Mutating a minibinder against a LuxR family transcriptional regulator

Target, a LuxR family transcriptional regulator from Intrasporangium, possibly a single domain: MTEGQAPSQVHSLGDLVPVSSRHHDAASAGIVDLAEAAREAIEAARASKHGKGTRVLWTGPHQRLVVVGLTAGAKLAEHASPPAASLQVLAGTVRLCAGDEAEWVVRSGEVVAIPPERHAVDAVTESAFVLTVSLDPHGAL

Starting binder: MLSLEEMLAKIDDPEVAKAFLETYEYFRRKIDEYYRRYKESGSEEDKREFLDIVKRAYNFIEFFMEIMAND

In silico complex, binder last:
């Protein structure tokens, strides 16, 4: 009970916790440990035939977040780009390539927007990165 | 492009497969919605939007298969 301050719409300390801030229906029920997710993605990559491991961080109504682990020299082969995505490196170094001429070397702690053209990713070193992808074309553009 | 069942068979982790399926179903619903709009209006703009969402869906599915498949 707060002394001397009782707004007419607040009847207990529990009333001060916004109900909307608790969205208990959220798939992300808790905080994700990115360092642990990166380690697990790399361990999955080491056990994988193609040197790639993926962990889902969460799925929102219009958003996907995943972490990808790659062993050194492993790659995501050339593929089409979604309209809005970013690649954020948690560990190691990757090379993002688009077309014949565009290349980004992305290191731990750095983030790059994924270009709108077809692109590939290859691991310069053993690495883990987060992909953030928007699914809502009218909301993402 | 592989069938949905063939694509899911290439994804070992159940949580990853679930996320892929949810994405696939999102785009299937969007394609159905835009197709219905085009069939009702017959307009060139609705036709273009329908074809565009089909292309985007194809591109998204290719992108997610590259990320999520463990073949």
């Amino acid at each position: 009970m707060t002394e001397g301050q009782a707004p007419s719409q607040v009847h207990s300390l529990g009333d001060l916790v916004p109900v909307s801030s608790r969205h208990h229906d959220a798939a992300s029920a808790g905080i994700v440990d990115l360092a642990e997710a990166a380690r697990e993605a790399i361990e999955a990559a080491r056990a994988s035939k193609h040197g790639k491991g993926t962990r889902v961080l969460w799925t929102g109504p219009h958003q996907r977040l995943v972490v990808v682990g790659l062993t050194a020299g492993a790659k995501l082969a050339e593929h089409a780009s979604p309209p809005a995505a970013s690649l954020q490196v948690l560990a190691g170094t990757v090379r993002l390539c688009a077309g014949d001429e565009a290349e980004w070397v992305v290191r731990s702690g750095e983030v790059v927007a994924i270009p709108p053209e077809r692109h590939a990713v290859d691991a310069v070193t053993e690495s883990a990165f987060v992909l953030t992808v928007s699914l809502d074309p009218h909301g993402a553009l | 492009m592989l069938s949905l069942e063939e694509m899911l068979a290439k994804i070992d982790d159940p949580e990853v497969a679930k996320a892929f399926l949810e994405t696939y179903e999102y785009f299937r619903r969007k394609i159905d919605e835009y197709y219905r709009r085009y069939k009702e209006s017959g307009s060139e703009e609705d036709k273009r939007e329908f074809l565009d969402i089909v292309k985007r869906a194809y591109n998204f599915i290719e992108f997610f298969m590259e990320i999520m498949a463990n073949d």

Every structure and binding outcome here is predicted, and none is measured.

Step 1. E22D makes the binder far more likely to bind, by the model, and becomes the template. On binder helix 2, Asp22 only grazes the target's Thr59 and Arg64, as Glu22 did. Binder Tyr26 gains a contact with target His62, so the shorter acid may let the helix settle better, but the contacts hardly explain so large a gain.

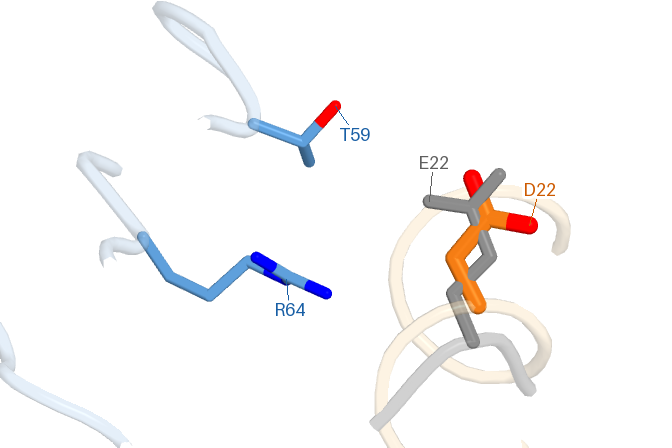
E22D beside target Thr59 and Arg64, with the old side chain gray, the new one orange and target residues blue. Throughout, dashed lines are the polar contacts of just the one model drawn; some don't hold up in repeat predictions, and the text doesn't count them.

Step 2. With T23Y, the model finds binding far less likely. Binder Thr23 hydrogen-bonds to target Arg64 and lies against target Leu135, whereas the tyrosine version cannot be placed reliably. The ring probably needs more room than this spot offers. The template stays.

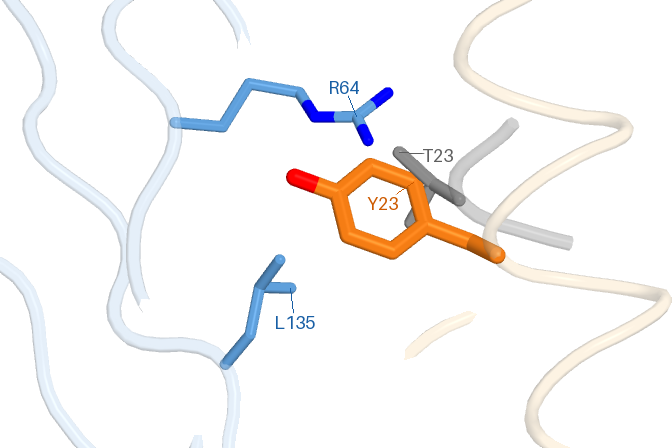
T23Y with target Arg64 and Leu135.

Step 3. F60W + E62Y + D71E is far less likely to bind, by the model, and is dropped. In the template, binder Phe60 covers target Pro82, Pro83 and Val133 through Leu135, Glu62 forms a salt bridge with target Arg118, and Asp71 makes a backbone hydrogen bond to target His50. The mutant has no dependable predicted arrangement. Added bulk on helix 3 and the lost charge are both plausible causes.

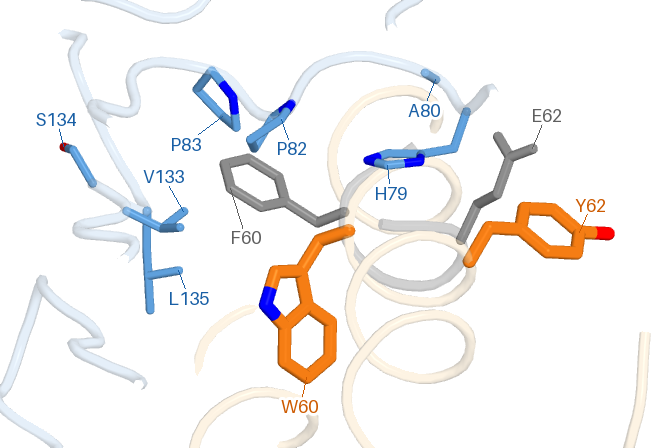
F60W + E62Y with target His79, Ala80, Pro82, Pro83 and Val133 through Leu135.

Step 4. E45R + D52R + F60T is more likely to bind, by the model, and is the new template. Binder positions 45 and 52 make no lasting target contact before or after. Thr60 keeps only target Pro82 from the phenylalanine's broad patch, while binder Arg56, Glu62 and Phe63 gain contacts with target Pro83, Ala80 and Ile114, respectively. A smaller residue may seat helix 3 better, though the charge reversals could also contribute.

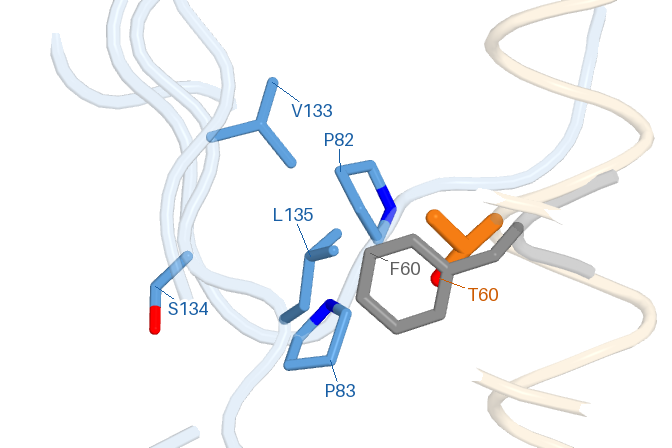
F60T with target Pro82, Pro83, Val133, Ser134 and Leu135.

Step 5. The model rates D32G + E62M + F64L far less likely to bind, so the template holds. Binder Met62 loses the glutamate's contacts with target His79, Ala80 and Arg118, and Leu64 loses the phenylalanine's hold on target Arg64 and Val133. Binder position 32 is away from the interface, but glycine may loosen helix 2. Any of these could matter.

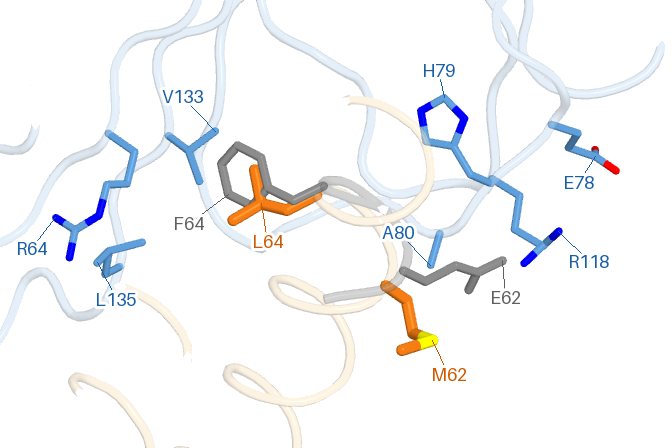
E62M + F64L with target Arg64, His79, Ala80, Arg118 and Val133.

Step 6. D32T + N59Q + F63W leaves the binder less likely to bind, by the model, and is set aside. Binder Thr32 stays clear of the target, and Gln59 meets target Ala80 as Asn59 did. Trp63 occupies the phenylalanine's pocket and adds hydrogen bonds to target His79 and His119. However, binder Thr60 loses target Pro82 and Glu62 loses target His79, suggesting that the larger ring displaces its neighbors.

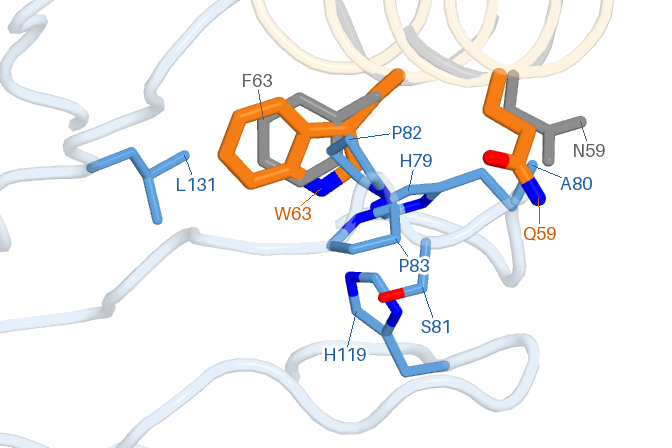
N59Q + F63W with target His79, Ala80, Pro82, His119 and Leu131.

Step 7. E66R is about as likely to bind as the template, by the model, and is not kept. Like the glutamate, binder Arg66 lies along target Leu76, Ala77 and His79, hydrogen-bonds to the Ala77 backbone, and bonds to target Lys52 through its own backbone. A long side chain with a polar tip seems to matter more than the sign of its charge.

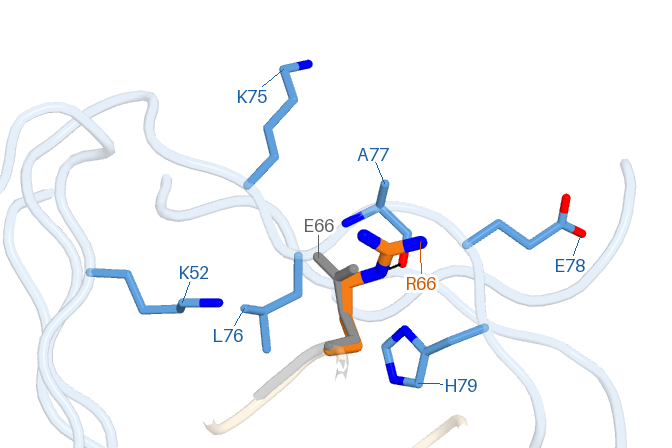
E66R with target Lys52, Leu76, Ala77 and His79.

Step 8. V16A + E49R leaves the predicted likelihood of binding about the same, and the template is unchanged. Binder Val16 rests on target Val56, which Ala16 only brushes, while Arg49 newly reaches target Leu141. The salt bridge from binder Asp13 to target Arg55 disappears, as does the backbone hydrogen bond from binder Ile67 to target Thr54. These changes may be minor or may offset each other.

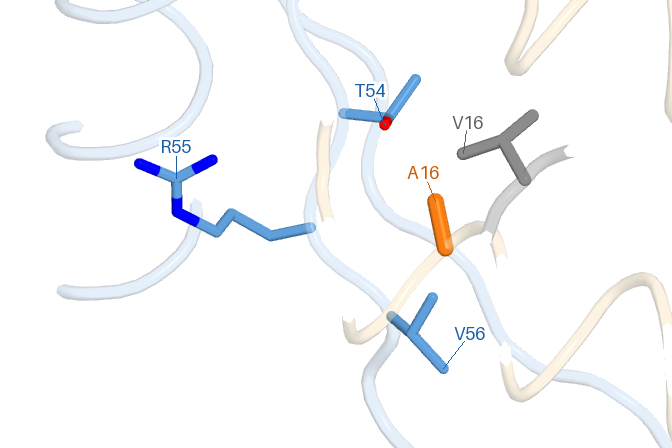
V16A with target Thr54, Arg55 and Val56.

Step 9. By the model, R56W is neither more nor less likely to bind, and it is not adopted. Binder Arg56 touches target Pro83 and Pro137 and hydrogen-bonds to the Pro137 backbone. Tryptophan gives up that bond and adds target Pro82. Aromatic rings sit well against prolines, so this may be an even trade.

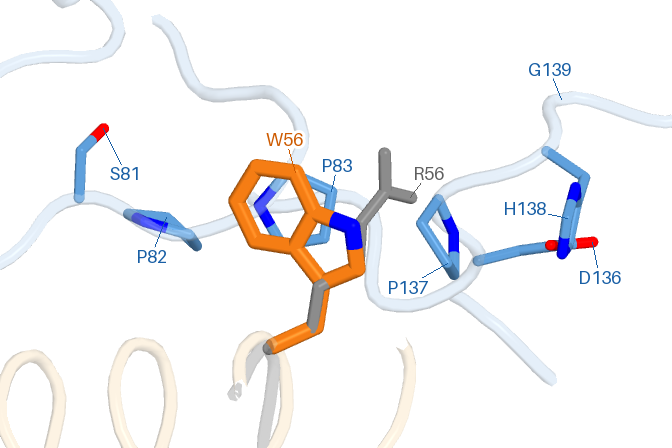
R56W with target Pro82, Pro83 and Pro137.

Step 10. F63N + F64V + A69K is far less likely to bind, by the model, and is discarded. Binder Asn63 hydrogen-bonds to target His79 and the Ala80 backbone but abandons Ile114, His119, Leu131 and Val133, which the phenylalanine reached. Binder Val64 loses target Arg64 and only skims Val133. Binder Lys69 keeps alanine's backbone bond to target Lys52. The likeliest cost is the nonpolar surface that the two rings buried.

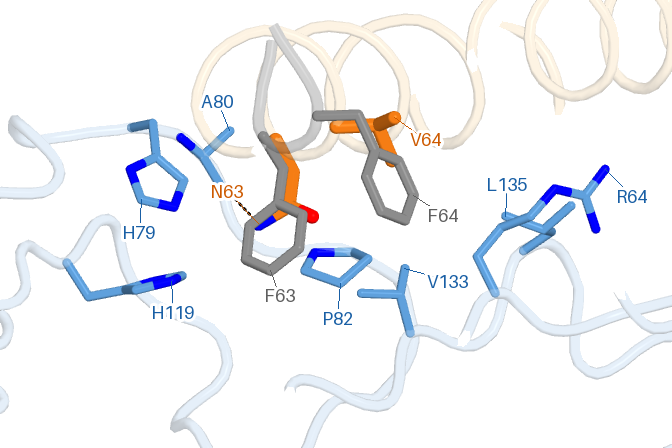
F63N + F64V with target Arg64, His79, Ala80, Pro82, His119 and Val133.

Step 11. Under D22E + E62M, the model considers binding less likely, and the template remains. Binder Glu22 is as marginal to target Thr59 and Arg64 as the aspartate. Binder Met62 loses target His79 and the Arg118 salt bridge, retaining only a faint touch on Ala80. Because D22E undoes the favorable step 1, the decline cannot be assigned to methionine alone.

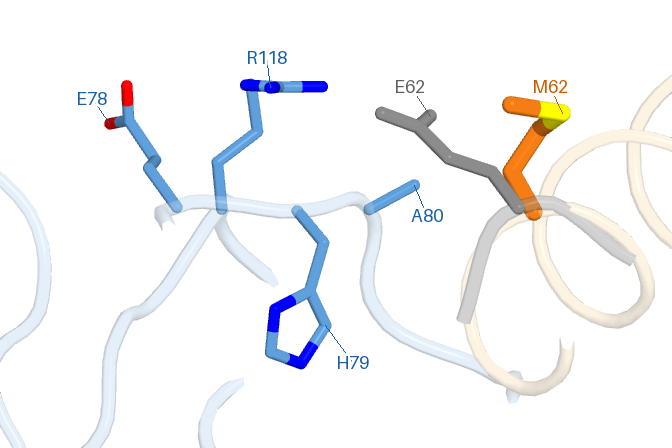
E62M with target His79, Ala80 and Arg118.

Step 12. D13Q comes out about as likely to bind, by the model, and is not carried forward. In a binder loop, Asp13 forms a salt bridge with target Arg55, which the neutral glutamine scarcely reaches. Binder Glu49 picks up target Leu141. As in step 8, the bridge appears dispensable.

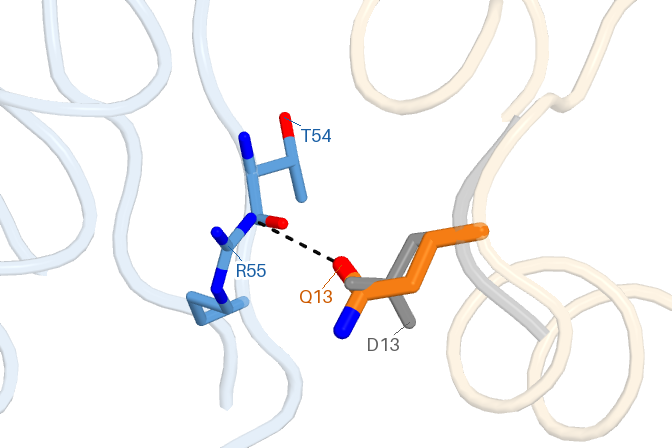
D13Q with target Thr54 and Arg55.

Step 13. E66L is less likely to bind, by the model, so glutamate stays. Binder Leu66 keeps target His79 and the backbone bond to target Lys52 but loses target Leu76 and Ala77. Nearby, binder Glu62 loses target His79, Ala80 and Arg118. Unlike glutamate or arginine, leucine has no polar tip for the Ala77 backbone, a bond that may steady this end of helix 3.

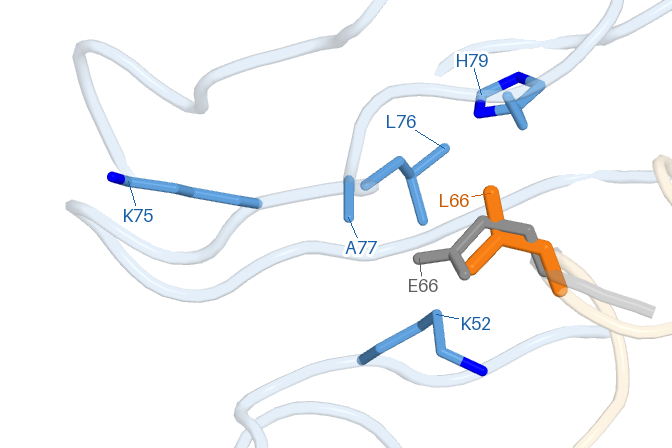
E66L with target Lys52, Leu76, Ala77 and His79.

Step 14. F27Y + R56D makes binding more likely, by the model, and becomes the template. Binder Tyr27 keeps the phenylalanine's contact with target Leu135 and adds a hydrogen bond to the target's Asp136 backbone. Binder Tyr26 and Lys30 also gain contact with Asp136, and Tyr26 bonds to the Leu135 backbone. Binder Asp56 keeps target Pro83 but releases Pro137. Firmer anchoring of helix 2 may explain the gain, though neither mutation is tested alone.

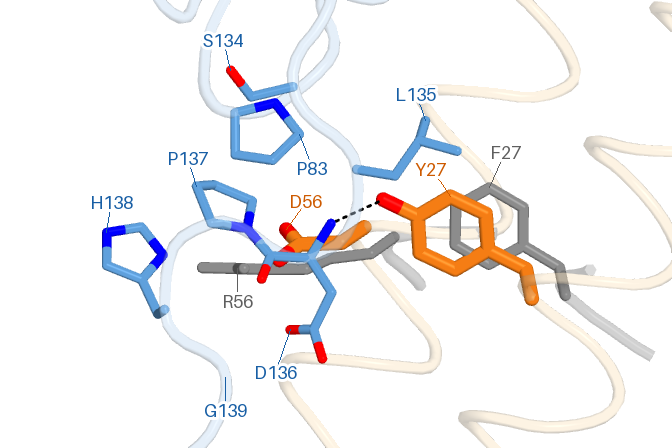
F27Y + R56D with target Pro83, Leu135, Asp136 and Pro137.

Step 15. With R28E, the model sees binding as about equally likely, and the template stands. Neither side chain at binder position 28 holds a contact with the target, which probably explains the tolerance. Elsewhere, binder Tyr34 gains contact with target Asp136, and binder Asn70 loses its backbone bond to target His50.

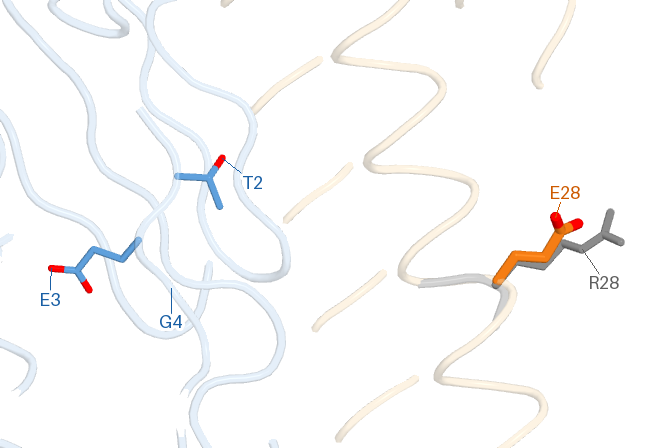
R28E with target Thr2, Glu3 and Gly4.

Step 16. Y26M + Y27F + I67W is far less likely to bind, by the model, and is not retained. Binder Met26 and Phe27 still touch target Leu135 but lose the tyrosines' hydrogen bonds to target His62 and the Leu135 and Asp136 backbone. Binder Trp67 keeps isoleucine's contacts and extends to target Val68, His79, Val121 and Phe129, while binder Glu66 loses a contact with target Ala77. The lost hydroxyls, crowding by tryptophan or both may be responsible.

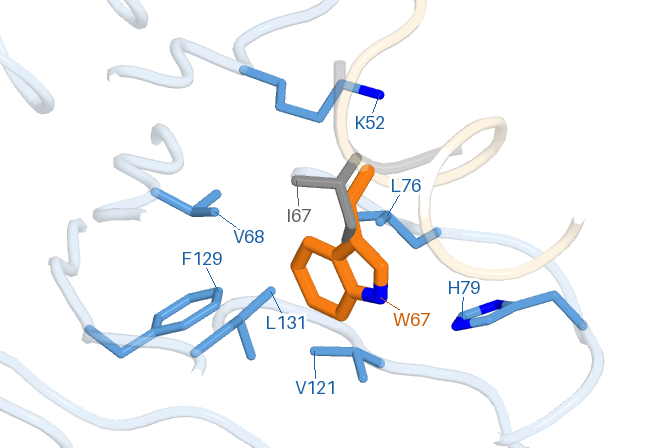
I67W with target Val68, Leu76, His79, Val121, Phe129 and Leu131.

Step 17. For R28P + E62R + F63D, the model finds binding far less likely, and the template is kept. No trustworthy complex emerges. Binder Pro28 could disrupt helix 2, Arg62 replaces the partner of target Arg118 with a like charge, and Asp63 puts an acid where phenylalanine met target Ile114, Leu131 and Val133. Their effects cannot be separated.

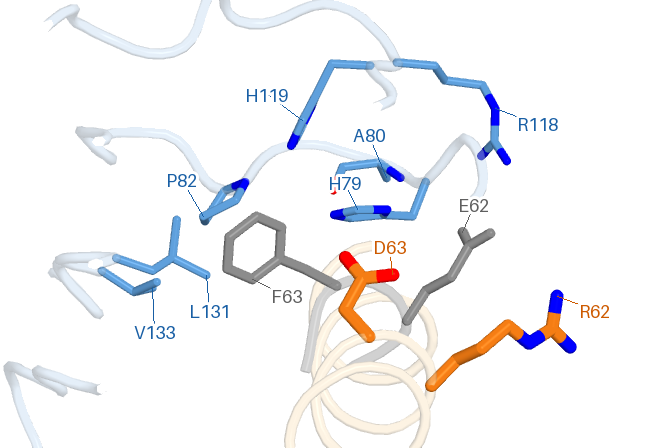
E62R + F63D with target His79, Pro82, Arg118, His119, Leu131 and Val133.

Step 18. N59M + D71Q is about as likely to bind, by the model, and is not taken up. Binder Met59 meets target Ala80 as asparagine did. Binder Asp71 hardly reaches target His50, whereas Gln71 lies along target Lys52, Gly53 and Thr54 and hydrogen-bonds to Thr54. Binder Asp56 also comes close to the like-charged target Asp136. That repulsion may offset the gains, or contacts at the chain's end may count for little.

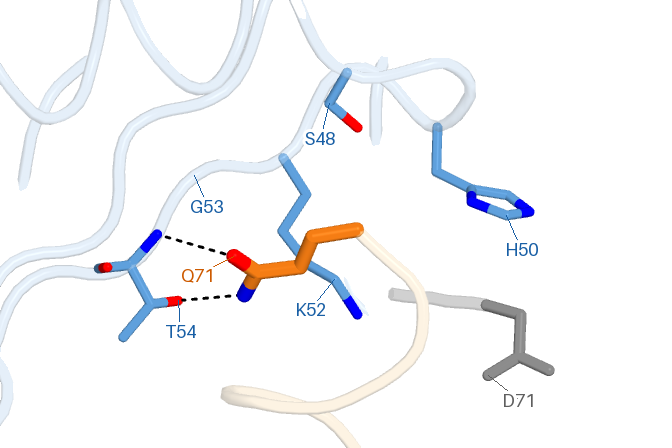
D71Q with target His50, Lys52, Gly53 and Thr54, the old binder overlaid on the new pose.

The best design is the template from step 14, carrying E22D + F27Y + E45R + D52R + R56D + F60T. By the model, it is far more likely to bind than the starting binder, and its interface is predicted with confidence.

Final binder: MLSLEEMLAKIDDPEVAKAFLDTYEYYRRKIDEYYRRYKESGSERDKREFLRIVKDAYNTIEFFMEIMAND

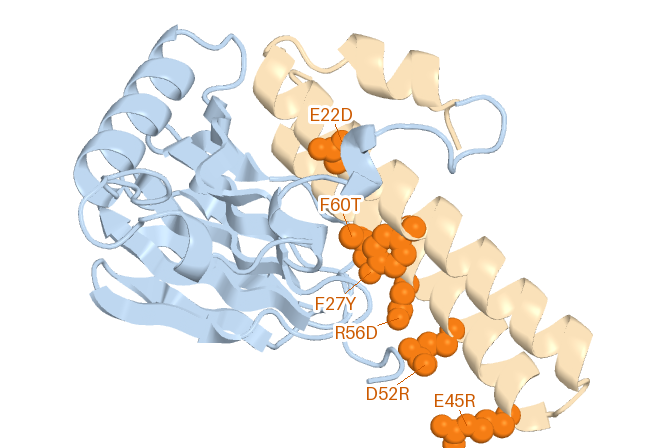
The final complex, with the target pale blue, the binder pale orange and side chains that differ from the start as orange spheres.

On binder helix 3, the predictions favor Phe63 in the pocket lined by target His79, Pro82, Ile114, His119, Leu131 and Val133. They also favor Phe64 against target Arg64 and Val133, Ile67 against target Leu76 and Leu131, Glu62 opposite target Arg118, and the small Thr60 beside target Pro82. These preferences come from combined mutations, so each is tentative. Single mutations show that binder position 66 accepts a long polar side chain of either charge, able to reach the target's Ala77 backbone.

On binder helix 2, the predictions favor aspartate over glutamate at 22 and the compact Thr23 beside target Arg64. Less certainly, they favor tyrosines at 26 and 27, which cover target Leu135 and hydrogen-bond to the backbone of that loop. Binder positions 13, 28 and 56 tolerate the single substitutions tried.

The predictions argue against tyrosine at binder position 23 and leucine at 66. With less certainty, they argue against removing the acid at 62, shrinking the rings at 63 and 64, or placing tryptophan at 60, 63 or 67, where added bulk can cost neighboring residues their contacts.